The target is a GYD domain-containing protein from Pseudomonadota, or possibly one domain of it: MLVTINISKGWKTWSEMAKGLEPQMNEQGAKMIWAGTNPDETAVYALIEAKDPSFVKSFGERADIIEIREAAGADVASTTVLTQIDEYYMG

The starting design is a 63-residue minibinder: MRPLTEAERLLVIMRVVQRAMRSLRRQFAEYGAEKLPEDVEALAVLERGYENLAAERRRALAQ

Here is the predicted structure of the unmutated complex.
């Protein structure tokens, strides 16, 4: 799925937070495949693989995860799924 | 399953990015001429990301 999130502290701060969350996200059955930002560094566009999108929602809505995301400048309420992509093989 | 080379790994990511771009373009066609600003920006970010991944893959293949 392709997700957008508004950010207020720039790409570097956000991407370092996302890297730190990778182990916990992977434990919930989700993987961030790729992420990018706009030229002004005010939004993130992330590709997340998950067999069950409800795991992504549950992870993102944990109070401890919300606190971490907001501290890194993510506007959690702005999180929007822009599109789903077809299932594909990842080795 | 054997481990992927760096170039193979990058190609897999590029294909996912490309599928995301196709999905957005299909949605644009389905919804007509009116587009949300975030959808237009998302496509631009994905296109730039694809080109950056392609450049990285070319460097990996040259090693």
């Amino acid at each position: 799925m392709l997700v957008t999130i508004n950010i207020s502290k720039g790409w570097k701060t956000w991407s370092e937070m996302a890297k730190g969350l990778e182990p916990q996200m992977n434990e919930q059955g989700a993987k961030m495949i790729w992420a990018g930002t706009n030229p002004d560094e005010t939004a993130v566009y992330a590709l997340i693989e998950a067999k069950d999108p409800s795991f992504v929602k549950s992870f993102g809505e944990r109070a401890d995860i919300i606190e971490i995301r907001e501290a890194a400048g993510a506007d959690v309420a702005s999180t929007t799924v822009l599109t789903q992509i077809d299932e594909y093989y990842m080795g | 399953m054997r481990p992927l080379t760096e170039a193979e790994r990058l190609l897999v990511i590029m294909r996912v990015v490309q599928r995301a771009m196709r999905s957005l373009r299909r949605q644009f066609a389905e919804y007509g001429a009116e587009k949300l600003p975030e959808d237009v920006e998302a496509l631009a970010v994905l296109e730039r990301g694809y080109e950056n991944l392609a450049a990285e893959r070319r460097r990996a293949l040259a090693q």

The site consists mostly of target β-strands, with adjoining loops, and the binder lays two helices across it. From helix 1, I13, V16, V17 and A20 cover a hydrophobic patch formed by target I33, W34, L47 and I85, while S23, L24 and Q27 gather around target T83. From helix 2, E41, A42 and V45 meet target Y45, and L46 and L53 rest against target W34.

Every structure here is a prediction, and every binding outcome is computed from the modelled interface rather than measured. Each candidate makes one substitution in the parent sequence, the best design so far.

## Candidate 1: Q27R

Q27R, in helix 1, leaves predicted binding about the same. The glutamine hydrogen-bonds to target T83 and the backbone of target L82, whereas arginine only grazes them. Those bonds appear dispensable, but the starting design remains the parent sequence.

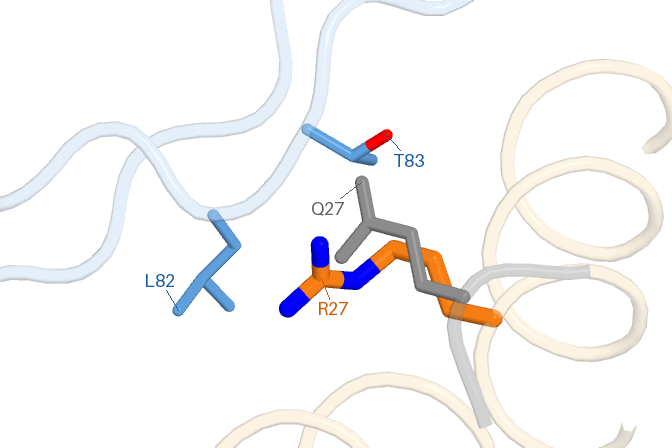
Q27R beside target L82 and T83, with the old side chain gray, the new one orange and target residues blue. In every panel, a dashed line is a polar contact in that particular model; a bond that most other predictions lack is treated as absent in the text.

## Candidate 2: E38K

With E38K, in helix 2, the design is predicted to bind better. Glutamate hardly reaches target Y45 and L82. Lysine packs against both and against target T4, and hydrogen-bonds to target N6, although binder L46 loses contact with target L2. Lysine's long hydrocarbon stem probably suits this surface while delivering an amino group to a polar partner. E38K enters the parent sequence.

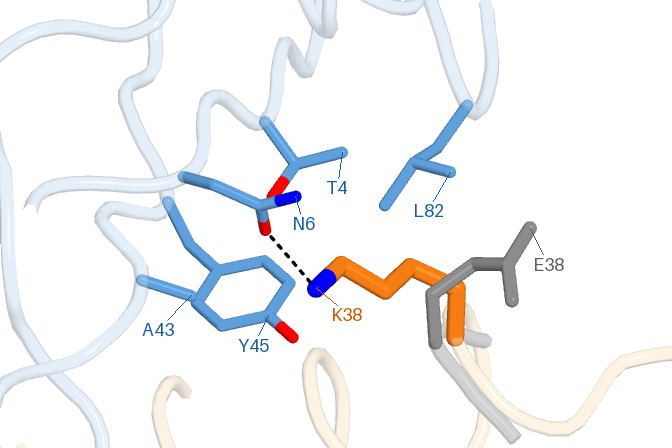
E38K with target T4, N6, Y45 and L82.

## Candidate 3: V45Y

V45Y brings a large predicted loss and is dropped. This helix 2 valine nestles among target W34, G36, T37, N38 and Y45. With tyrosine, the binder cannot be placed reliably, so new contacts are unknown. The ring may be too large for so close an approach to the strand.

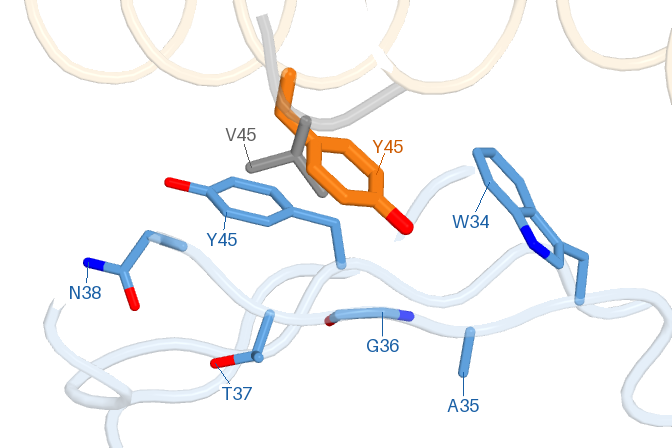
V45Y with target W34 through N38 and target Y45.

## Candidate 4: G49L

The G49L variant is predicted to bind far worse, so glycine stays. Binder G49, a turn further along helix 2, just brushes target W34, and the leucine variant yields no dependable model of the complex. Having no side chain may let the helix lie close to the tryptophan.

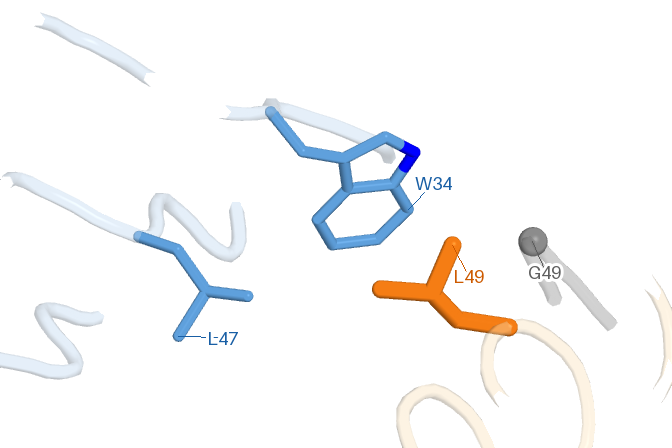
G49L near target W34 and L47.

## Candidate 5: A42I

A42I, also in helix 2, causes a steep predicted loss and is set aside. Alanine's methyl group sits against target Y45. The isoleucine variant's position on the target is uncertain, but a branched side chain plausibly crowds that ring.

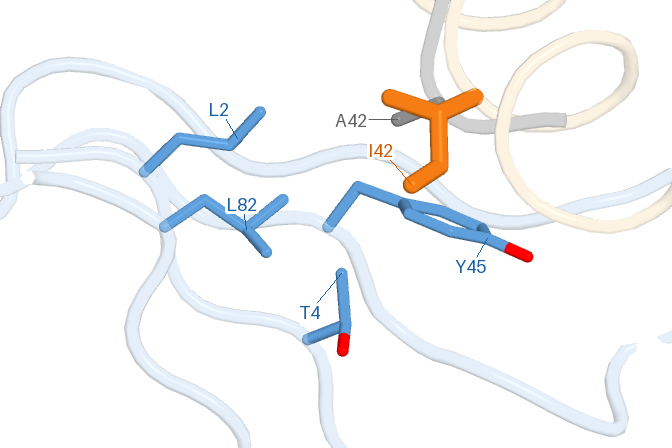
A42I among target L2, T4, Y45 and L82.

## Candidate 6: V45T

Predicted binding holds roughly steady with V45T. Threonine keeps valine's packing against target G36, T37 and Y45, though not against W34 or N38. The two side chains are nearly the same shape, suggesting that fit matters more here than strict hydrophobicity. The parent sequence keeps valine.

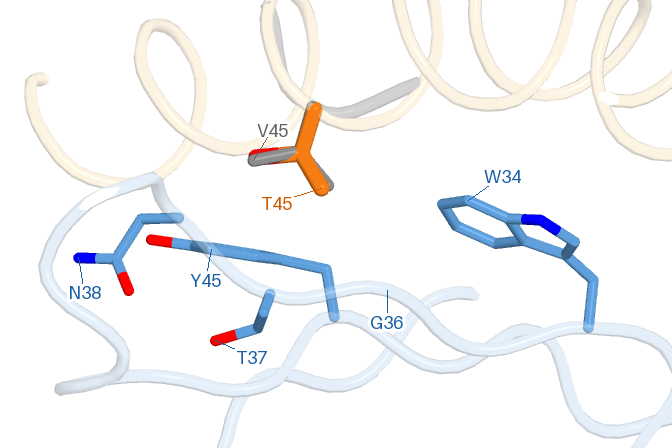
V45T with target W34, G36, T37, N38 and Y45.

## Candidate 7: L36S

L36S makes little predicted difference and is not adopted. The position lies in the loop between the binder's helices, where neither leucine nor serine makes lasting contact with the target. Binder L46 regains target L2, without evident benefit.

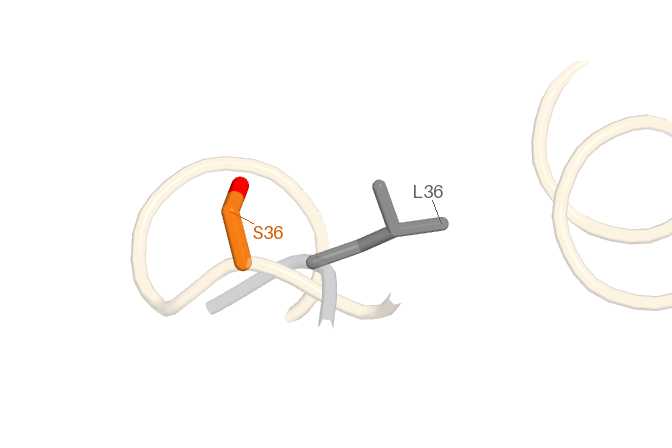
L36S, with no target residue near enough to draw.

## Candidate 8: V45L

V45L is predicted to bind worse and is discarded. Leucine still meets target T37, N38 and Y45 but gives up W34 and G36. Binder E41 also loses its hydrogen bond to target N38, and binder L53 leaves target W34. The longer side chain may nudge helix 2 out of place, which would fit the results for tyrosine and threonine.

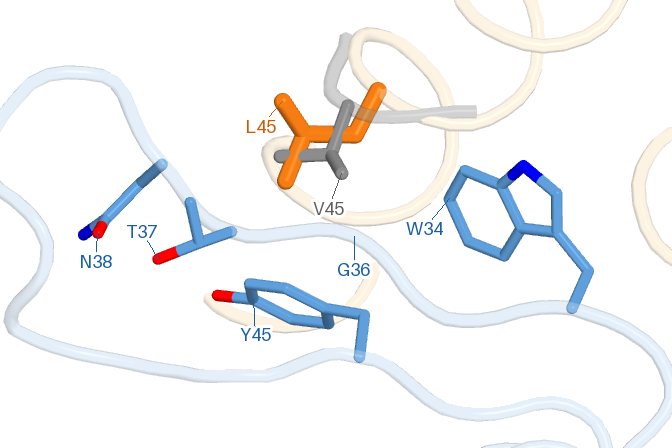
V45L against target W34, G36, T37, N38 and Y45.

## Candidate 9: G49W

G49W gives a predicted loss and is not kept. Unlike glycine, tryptophan spreads across target W34, A35, G36, Y45 and L47. However, binder V17, A20 and V45 lose their packing against target W34, L47 and G36, respectively. The ring seems to gain its contacts by displacing existing ones on both helices.

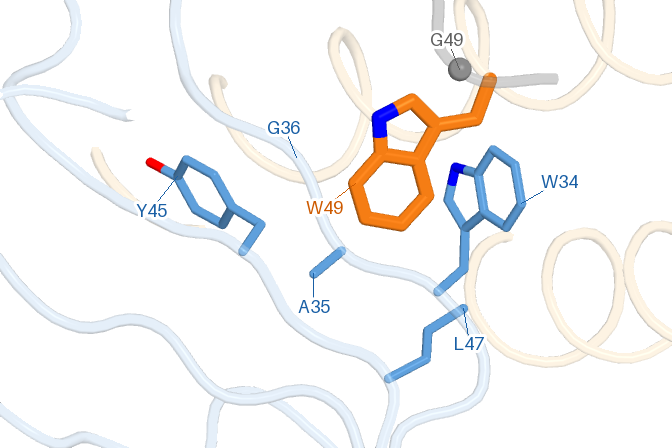
G49W with target W34, A35, G36, Y45 and L47.

## Candidate 10: A42Q

Predicted binding falls sharply with A42Q, so alanine remains. Where alanine fits against target Y45, glutamine gives no trustworthy bound arrangement. Since both a polar and a hydrophobic replacement fare badly, size is the likely problem.

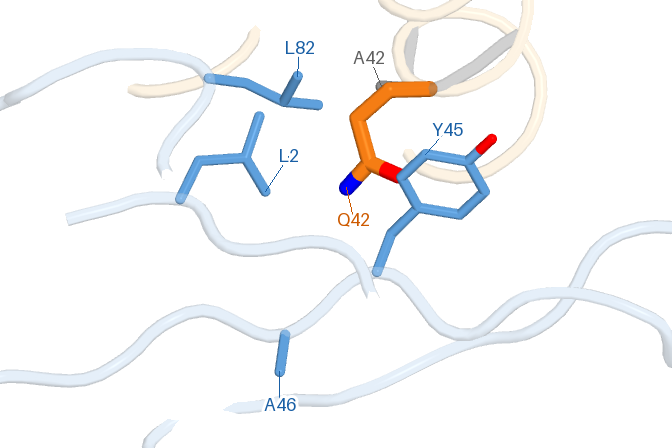
A42Q superimposed on the parent's pose, with target L2, Y45, A46 and L82.

## Candidate 11: D39L

D39L, early in helix 2, is predicted to bind about as well as the parent sequence. Leucine packs against target L82, which aspartate only skims. Elsewhere, binder R19 reaches target I85, binder L46 regains target L2, and binder R26 forms a salt bridge with target D86. These additions bring no clear advantage, and the substitution is left behind.

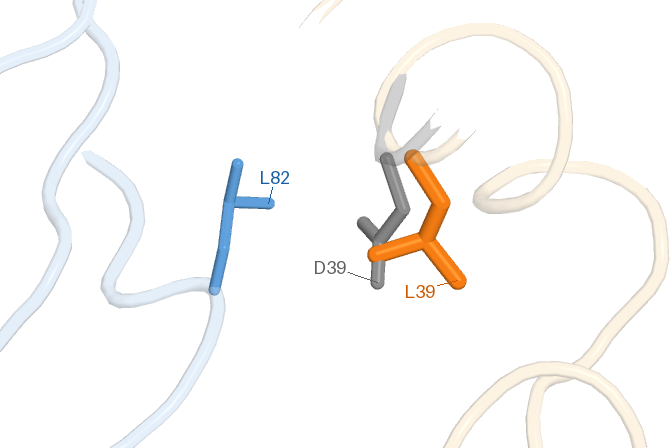
D39L beside target L82.

## Candidate 12: L24Y

L24Y produces no clear predicted change, so leucine is retained. Either helix 1 residue lies against target L2 and T83. With tyrosine, binder R19 gains target I85, while binder S23 loses its hydrogen bonds to target T83 and the Q84 backbone. These effects may offset each other.

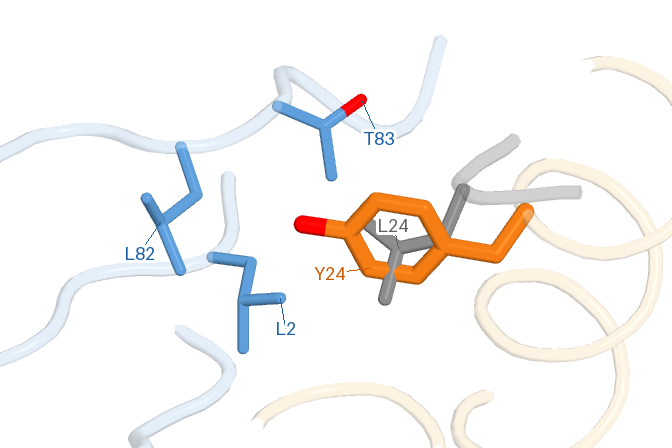
L24Y with target L2, L82 and T83.

## Candidate 13: D39Q

D39Q delivers a predicted gain and joins E38K in the parent sequence. Glutamine turns aspartate's glancing contact with target L82 into packing. Binder R19 also meets target I85, while binder S23 loses its bond to the target Q84 backbone. Leucine likewise removes the charge and reaches L82, so the contacts do not fully explain glutamine's advantage. A neutral polar group may simply suit this position.

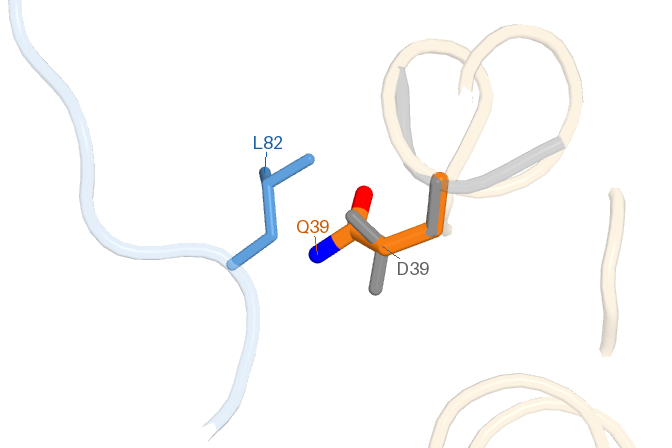
D39Q next to target L82.

## Candidate 14: R22E

R22E is essentially neutral for predicted binding and is not carried forward. Neither residue engages the target consistently from this helix 1 position, which probably explains why reversing the charge is tolerated.

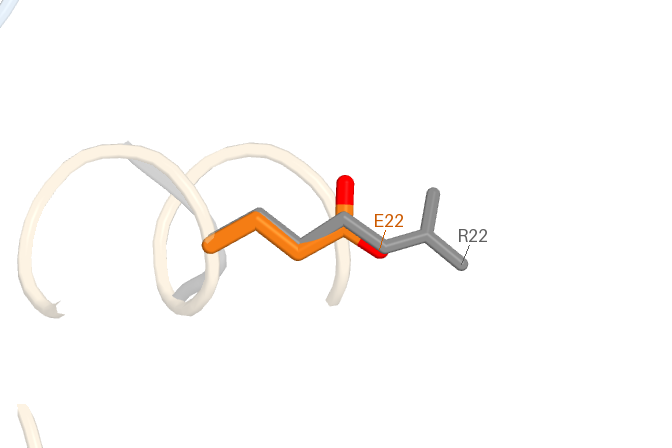
R22E, with no target residue within drawing distance.

## Candidate 15: V12I

With V12I, predicted binding stays about level. Neither valine nor the slightly larger isoleucine maintains a target contact from this part of helix 1. The parent sequence is unchanged.

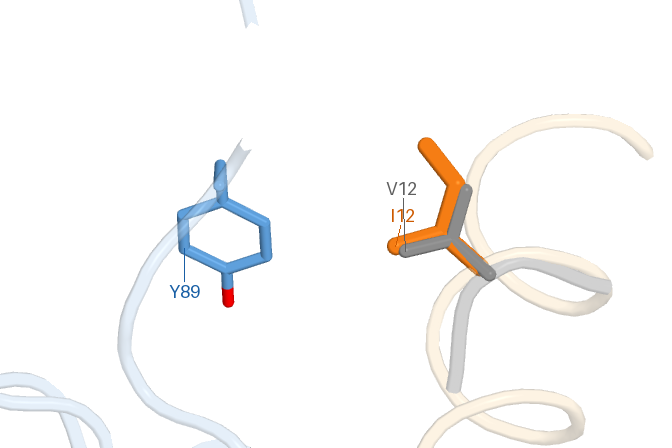
V12I with target Y89.

## Candidate 16: L53Y

L53Y, late in helix 2, is predicted to bind much worse and is rejected. Tyrosine packs against target W34, as leucine does. Binder K38 loses target L82, while binder V45 gains target W34 and binder R19 hydrogen-bonds to the target E87 backbone. These shifts do not account for so large a loss, though the rigid ring may fit the tryptophan less well.

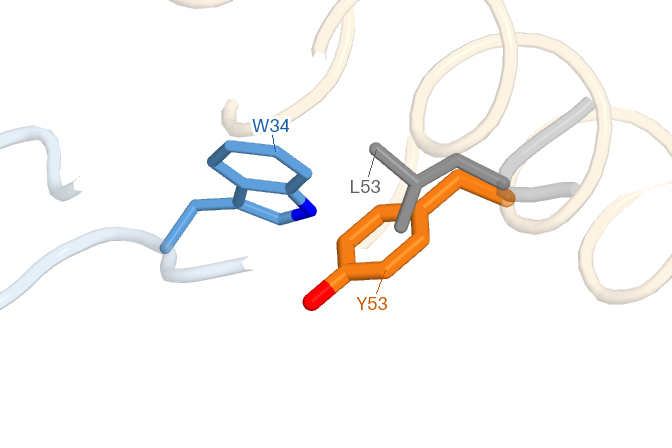
L53Y beside target W34.

## Candidate 17: M1S

M1S yields a predicted gain and becomes part of the parent sequence. Neither methionine nor serine holds a contact with the target from the binder's N-terminal loop, so the interface offers no explanation.

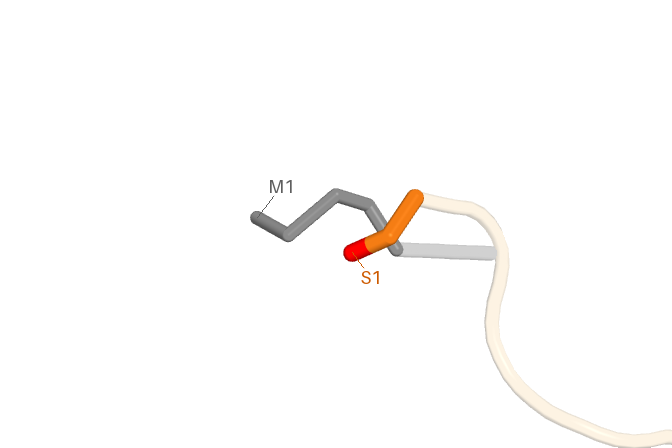
M1S, with no target residue close enough to show.

## Candidate 18: G49Y

A large predicted loss follows G49Y, and glycine is kept. Tyrosine replaces glycine's faint contact with packing against target W34 and G36, but binder V17 and L53 both come away from W34. Crowding could explain every replacement tried here, although size alone does not set the penalty, since tryptophan costs the least.

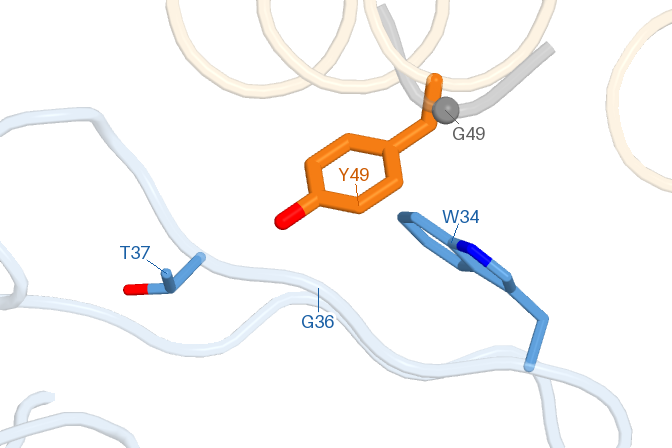
G49Y with target W34, G36 and T37.

## The final design

The best design carries M1S, E38K and D39Q and is predicted to bind far better than the start, with a confidently modelled interface. Its sequence is: SRPLTEAERLLVIMRVVQRAMRSLRRQFAEYGAEKLPKQVEALAVLERGYENLAAERRRALAQ

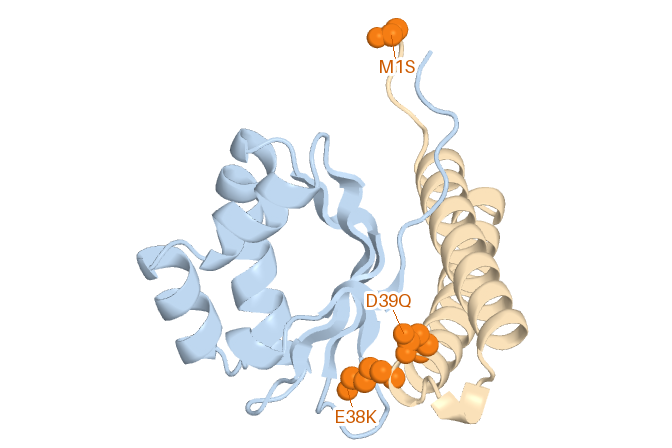
The final complex, with the target pale blue, the binder pale orange and the side chains changed by M1S, E38K and D39Q as orange spheres.

## What this target wants

The predictions favor aliphatic side chains over target I33, W34, L47 and I85, supplied by binder I13, V16, V17, A20, L46 and L53. Polar contacts border this patch. Binder E41 hydrogen-bonds to target N38 and Y45, and binder S23 and Q27 to target T83, although the bonds to T83 appear less critical. Early in helix 2, the preferred residues are lysine at binder position 38, which combines packing with a bond to target N6, and glutamine at 39, against target L82. Serine is favored at position 1 for no visible structural reason.

Where helix 2 runs close to the strands, the predictions favor small binder residues: alanine at 42, valine or threonine at 45, and glycine at 49. They argue against bulkier side chains at these positions, even ones that add contacts, and against tyrosine in place of binder L53.